# Substitutions in a minibinder against a phage tail protein

The target is a phage tail protein from Enterobacteriaceae.

Target sequence: MAQGLQCWDSSGRLVVDLTDYSIRYMGSMSISFSAGETQKNFSFPGLTQDGSFVTIVSASLSGYTNEYYCRSYNGGFTAYRLPTSGGPAITFNIEAYNFQ

Starting minibinder: SMLEDIARQFAKDNGYEIIDIQEKFNKKKNRKVVVLQITQPGKPVDSLEAFKLLQDYLPDYIINLDTPNDFVIMEPQ

Predicted starting complex, target first:
């Protein structure tokens, strides 16, 4: 499967893709939480707070990706668990993107 | 912002919860971007269904579905 989904209008034409947004794939990495951790910082050179985003693409435990999110900062990102307690040990694969 | 307010109303109307919502800026296009991550109680989000519903709220916006529940929403010019 290609990374990301693409949109089509009612006539079947491609409406948007990542290239039209000038979005650049910056890479991926694996990140891990120990049981009970709710927030961790990770280094990722090239990311900026306002011009990047980081997304979780898979997890070592099914169904848990919806409880976590990432926020970029200059030079990295923070991964957060939305519930403030009770998290499992878990590993995620993330992908990072820049808006040029 | 107006875009953030619409995204929150979309989620409320359709039974989604917002995991995170962030304002970003695309320097090359000189446009605001909102990155929206959603979930729903008790089951995985159907990403294609959610995309179609969101596009109805934002018919003139450029919306991209990047990974399971992440939307990248860029203002029209």
């Amino acid at each position: 499967m290609a990374q990301g989904l693409q949109c089509w209008d009612s006539s079947g034409r491609l409406v948007v893709d990542l290239t039209d947004y000038s979005i650049r794939y910056m890479g991926s990495m694996s990140i891990s939480f120990s049981a009970g951790e709710t927030q961790k910082n990770f280094s990722f050179p090239g990311l900026t707070q306002d011009g990047s985003f980081v997304t979780i693409v898979s997890a070592s435990l099914s169904g848990y990706t919806n409880e976590y999110y990432c926020r970029s900062y200059n030079g990295g990102f923070t991964a957060y668990r939305l519930p403030t307690s009770g998290g499992p040990a878990i590993t995620f694969n993330i992908e990072a993107y820049n808006f040029q | 912002s107006m875009l953030e307010d619409i995204a929150r109303q979309f989620a409320k109307d359709n039974g989604y919860e917002i995991i995170d919502i962030q304002e970003k800026f695309n320097k090359k296009k000189n446009r605001k971007v909102v990155v929206l991550q959603i979930t729903q109680p008790g089951k995985p989000v159907d990403s294609l269904e959610a995309f179609k519903l969101l596009q109805d709220y934002l018919p003139d916006y450029i919306i991209n579905l990047d990974t399971p529940n992440d939307f990248v929403i860029m203002e029209p010019q």

All structures and binding outcomes here are predictions drawn from modeled interfaces, not measurements.

## Round 1: N26V

Asn26, in the binder's first strand, hydrogen-bonds to the backbone of target Tyr21 and rests against target Phe99. Relative to the starting design, N26V is predicted to disfavor complex formation. The variant cannot be placed reliably, but valine's side chain cannot form that hydrogen bond, which may explain the loss.

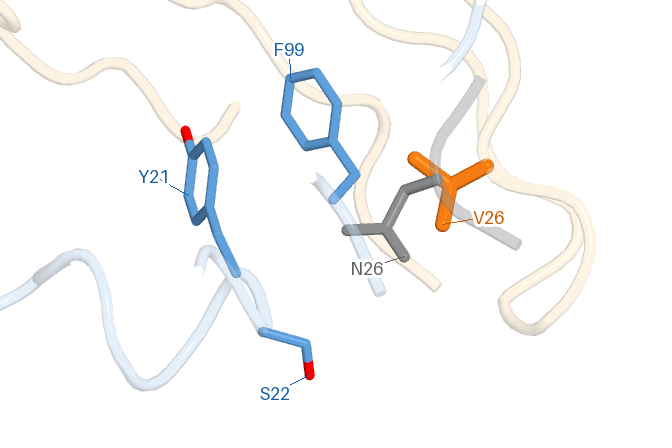
N26V overlaid on the earlier pose, with the old side chain gray, the new one orange, and target Tyr21, Ser22 and Phe99 blue. Throughout, dashed lines are the polar contacts of just the one model drawn; some don't hold up in repeat predictions, and the text doesn't count them.

## Round 2: I19F and N64E

Binder Ile19, in the first strand, contacts target Asn66 and Tyr69, while third-strand Asn64 grazes target Leu5, Cys7, Leu18 and Tyr21. The pair is a large predicted regression, with no dependable pose. Extra bulk at 19 or a charge near nonpolar groups at 64 could be responsible.

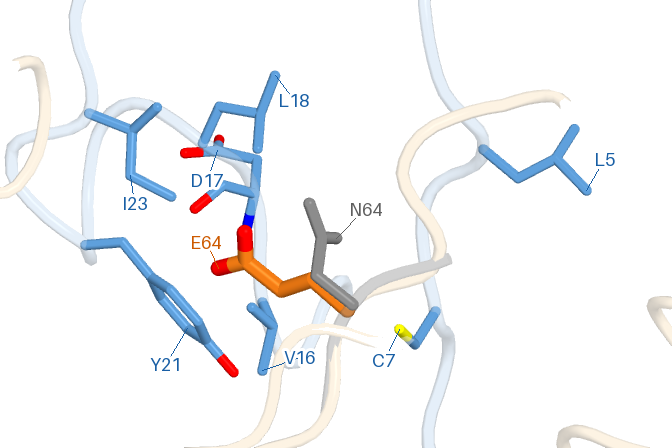
N64E overlaid on the earlier pose, near target Leu5, Cys7, Leu18 and Tyr21.

## Round 3: N26D and Q37Y

Binder Asn26 and second-strand Gln37 hydrogen-bond to the target backbone at Tyr21 and Tyr68, respectively. The variant is modeled as affinity-lowering. Its placement is uncertain, and losing either amide could matter.

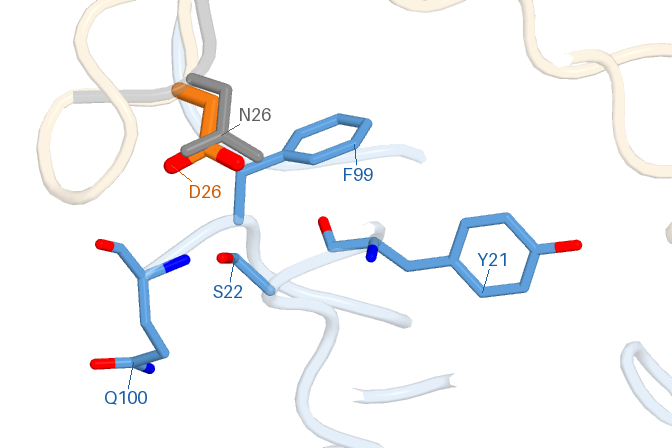
N26D with target Tyr21, Ser22, Phe99 and Gln100.

## Round 4: Q37M

This substitution alters only binder Gln37, partner to the backbone of target Tyr68. If Q37M is made, the binder is expected to bind far worse. No reliable pose emerges. Methionine has similar reach but lacks the amide, suggesting that hydrogen bonding counts here.

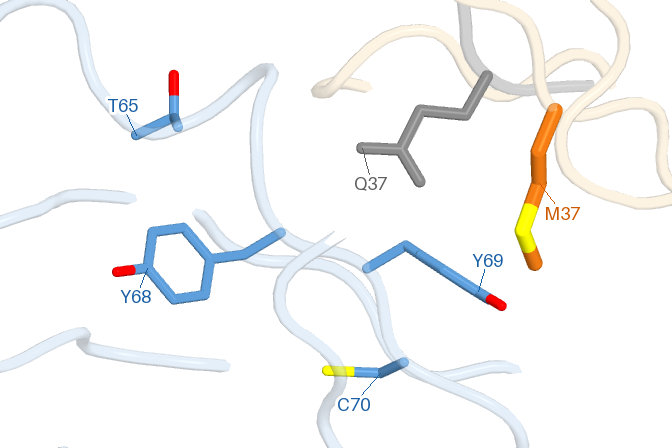
Q37M with target Thr65, Tyr68, Tyr69 and Cys70.

## Round 5: K29Q

From a binder loop, Lys29 hydrogen-bonds to the backbone of target Asp20. With K29Q, the modeled binder appears to bind less tightly. The new contacts are unresolved, though glutamine may lack the length or charge this site favors.

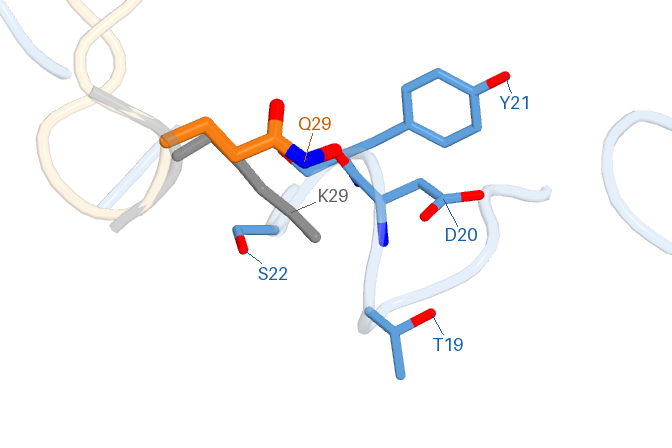
K29Q with target Thr19, Asp20, Tyr21 and Ser22.

## Round 6: K24I and K29Q

The same loop substitution accompanies a change to first-strand Lys24. On the target, this lysine hydrogen-bonds to Ser72 and the backbones of Gln49 and Ser52, and lies against Asp50, Ser52 and Phe99. The pair sharply weakens predicted affinity, leaving the pose uncertain. The drop exceeds that of K29Q alone, probably because isoleucine cannot sustain those bonds. The starting sequence remains the working design.

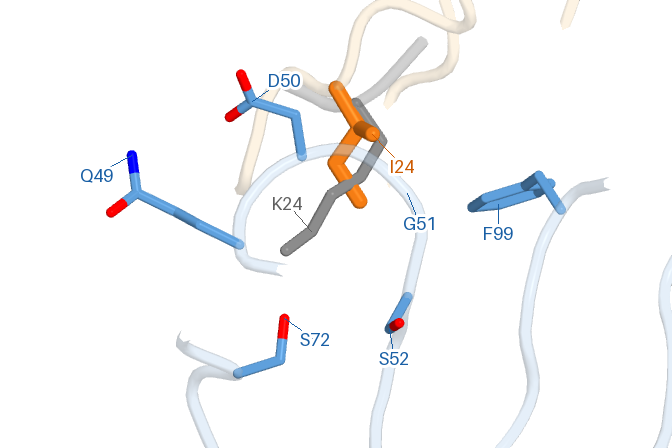
K24I overlaid on the earlier pose, near target Gln49, Ser52 and Ser72.

## Round 7: D70Q

Asp70, in the binder's fourth strand, hydrogen-bonds to target Thr55. D70Q is predicted to favor complex formation and enters the working design. Glutamine keeps the bond, and binder Asp66 now also leans on Thr55. That added contact, or less repulsion between binder aspartates, may account for the gain.

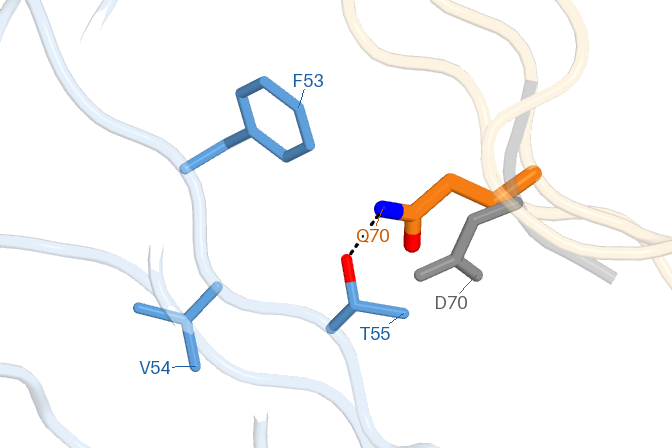
D70Q with target Phe53, Val54 and Thr55.

## Round 8: I19Q

Binder Ile19 sits against target Asn66 and Tyr69. I19Q is a large computed regression from the working design. No trustworthy pose is available, but a polar amide probably covers the tyrosine ring less well than isoleucine does.

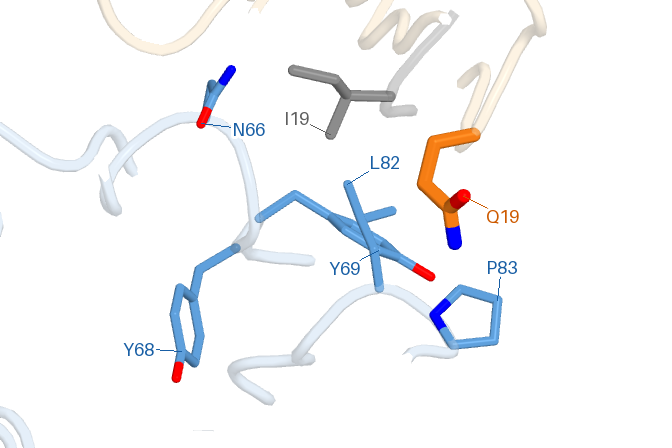
I19Q with target Asn66, Tyr69 and Leu82.

## Round 9: D66I

Asp66, in the binder's third strand, touches and hydrogen-bonds to target Thr55. D66I is modeled as affinity-enhancing and is carried forward. Isoleucine gives up the bond but contacts both Thr55 and target Phe53, so nonpolar coverage seems more valuable here.

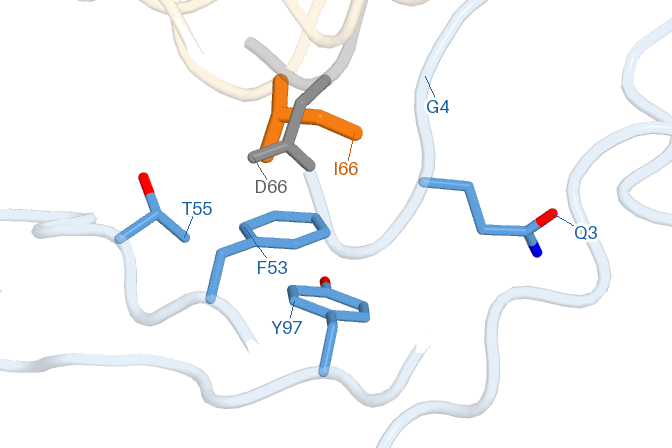
D66I with target Phe53, Thr55 and Tyr97.

## Round 10: K24L and K29Q

Binder Lys24 retains its bonds to target Gln49, Ser52 and Ser72, while binder Lys29 now bonds to the target's Thr19 backbone and touches its Asp20. With both replaced, the binder is expected to bind far worse.

The pose shifts, leucine meets target Asp50, Phe53 and Phe99, and glutamine only brushes target Asp20 and Ser22. As with K24I, hydrophobic contact seems a poor exchange for the bonds of Lys24, although K29Q may contribute.

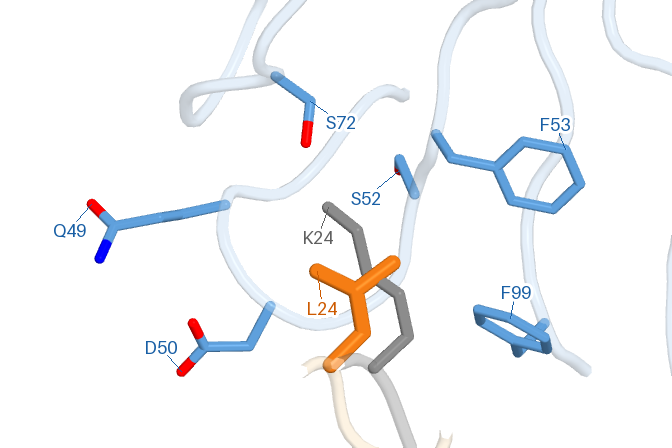
K24L with target Asp50, Phe53, Ser72 and Phe99.

## Round 11: F25K

Phe25, in the binder's first strand, forms a backbone-to-backbone hydrogen bond with target Asp50. With F25K, the modeled binder appears to bind about as tightly, and the working design stands. Lysine preserves the bond, which likely explains why so different a side chain is tolerated.

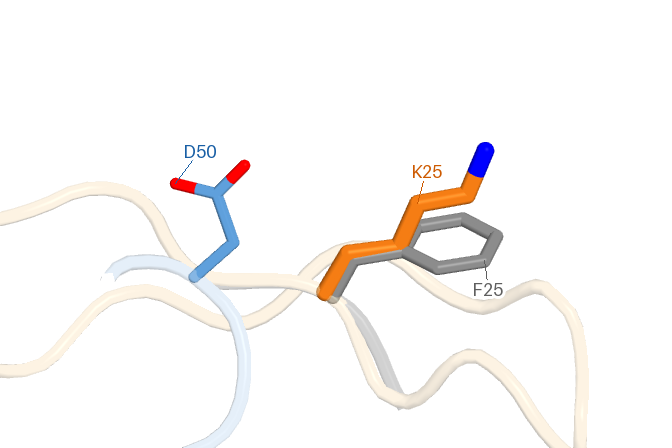
F25K with target Asp50.

## Round 12: N64I

Binder Asn64 now contacts target Gln6 and Tyr21. N64I improves predicted affinity and is kept.

The pose shifts, and isoleucine settles against target Phe53 and Phe99. Binder Ile21 and Ile73 gain backbone hydrogen bonds to target Arg71 and Gln6, respectively, while binder Phe25 and Asn26 lose their bonds to target Asp50 and Tyr21. Covering the aromatic rings with an aliphatic side chain probably helps, though the rearrangement may also contribute.

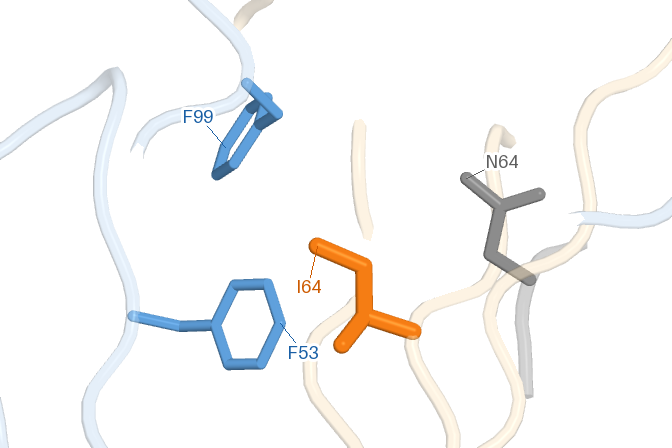
N64I with target Phe53 and Phe99, the old binder overlaid on the new pose.

## Round 13: F71G and E75D

In the binder's fourth strand, Phe71 touches target Gly4, Leu5 and Thr55 and pairs with the backbone of target Gln6. Binder Glu75 rests on target Tyr21. The pair is predicted to leave complex formation essentially unaffected and is not adopted. Glycine holds no persistent contact, and aspartate only skims target Trp8 and Tyr21. The contacts do not explain this tolerance.

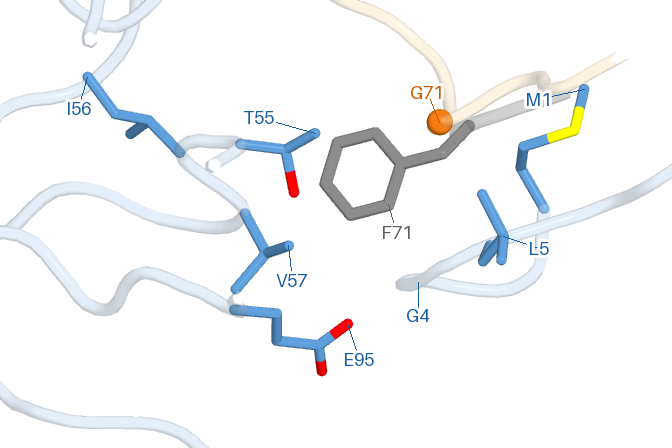
F71G with target Gly4, Leu5 and Thr55.

## Round 14: F51V and I73S

Phe51, in the binder's second helix, has no lasting target contact. Fourth-strand Ile73 touches target Leu5, Ile23 and Phe53 and pairs with the target backbone at Gln6 and Trp8. The variant is a predicted improvement, and both substitutions are retained.

Val51 likewise stays off the target, and Ser73 keeps only the Gln6 bond. Binder Val35 and Phe71 gain contacts with target Phe53 and Ile23, respectively. This repacking may underlie the gain, but neither substitution can be credited alone.

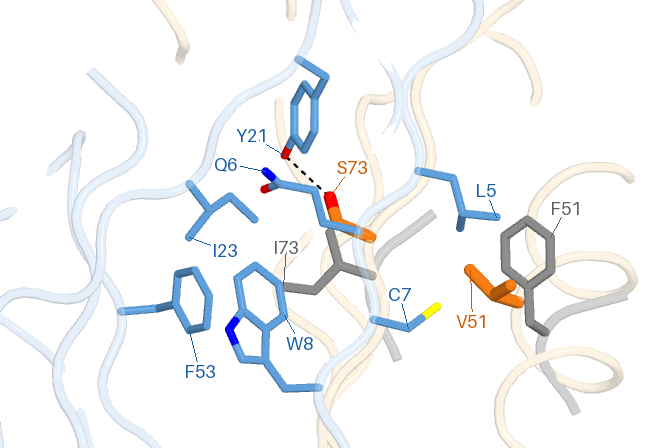
I73S and F51V, with target Gln6, Trp8, Ile23 and Phe53.

## Round 15: D20Y

Asp20, in the binder's first strand, forms a salt bridge with target Arg71 and touches target Tyr69. D20Y is modeled as affinity-lowering. Tyrosine keeps the Tyr69 contact but loses the bridge, and binder Ile21 and Gln22 lose their hydrogen bonds to the target. The charge pair probably helps hold this strand in place.

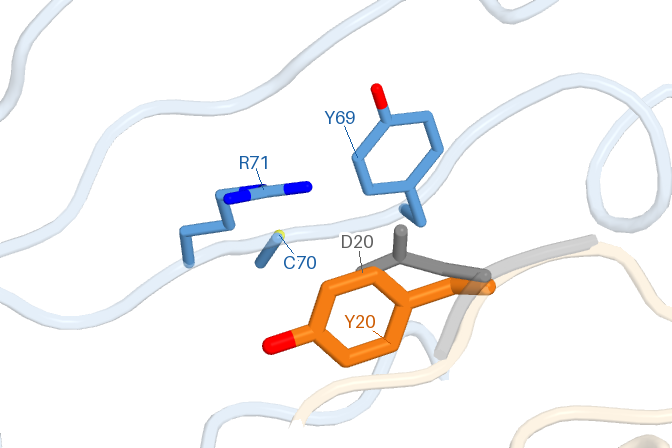
D20Y with target Tyr69, Cys70 and Arg71.

## Round 16: I19Y

Binder Ile19 still lies against target Asn66 and Tyr69. If I19Y is made, the binder is expected to bind worse. Tyrosine touches Asn66 and bonds to its backbone but leaves Tyr69, and binder Thr39 loses its own hold on Asn66. The ring may be too bulky, consistent with the variant containing I19F.

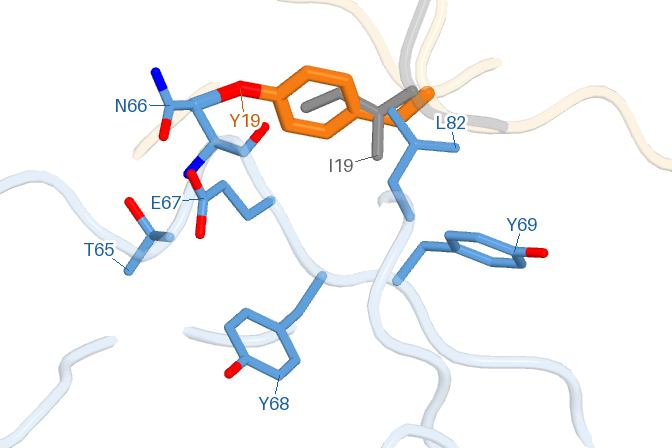
I19Y with target Asn66, Tyr69 and Leu82.

## Round 17: Q70K

Binder Gln70 now rests against target Asp9. With Q70K, the modeled binder appears to bind about as tightly, so glutamine stays. Lysine forms no stable contact despite the nearby acid, suggesting that this side chain contributes little in the current pose.

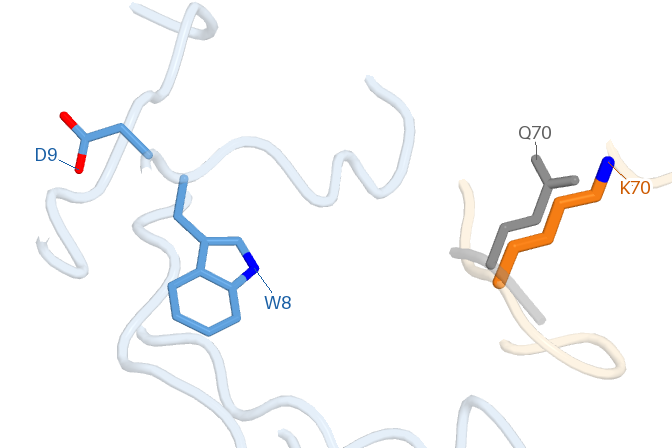
Q70K with target Trp8 and Asp9.

## Round 18: V33A and I64E

Val33, in the binder's second strand, touches target Phe99, and binder Ile64 covers target Phe53 and Phe99. The pair greatly weakens predicted affinity. The binder adopts a different pose, with alanine out of steady contact and glutamate only grazing Phe99. Uncovering these rings and placing a charge nearby are likely costs, though the two substitutions cannot be separated.

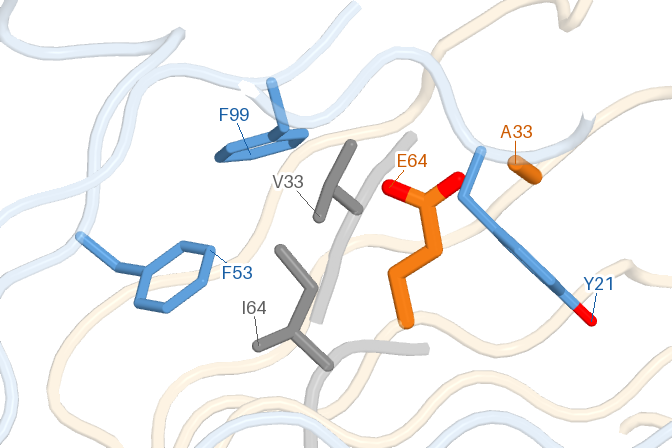
I64E and V33A with target Tyr21, Phe53 and Phe99.

## The resulting design

The best variant, from round 14, carries F51V, N64I, D66I, D70Q and I73S. It is predicted to bind far better than the start, with a confidently modeled interface.

Final sequence: SMLEDIARQFAKDNGYEIIDIQEKFNKKKNRKVVVLQITQPGKPVDSLEAVKLLQDYLPDYIIILITPNQFVSMEPQ

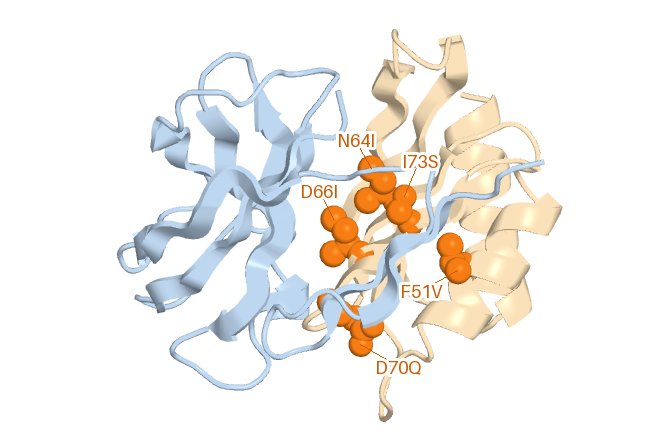
The final complex, with the target pale blue, the binder pale orange, and side chains that differ from the start as orange spheres.

## What this target wants from a binder

The predictions favor aliphatic cover for target Phe53, Phe99 and Thr55, supplied by binder Val33, Val35, Ile64 and Ile66. Against target Tyr69, they prefer isoleucine at binder position 19 to polar or aromatic alternatives.

They also favor specific polar partners: binder Asp20 for target Arg71, binder Lys24 for target Gln49, Ser52 and Ser72, and binder Gln37 for the backbone of target Tyr68. Binder Asn26 and Lys29 are preferred at least in the starting pose. The fourth strand pairs with the target backbone at Gly4, Gln6 and Trp8, and its side chains seem more forgiving, as does position 25.

The models argue against hydrophobic replacements for Lys24 or Gln37 and against losing the Asp20 salt bridge. On the evidence of paired substitutions, they also disfavor a negative charge at 64, beside the target's aromatic patch.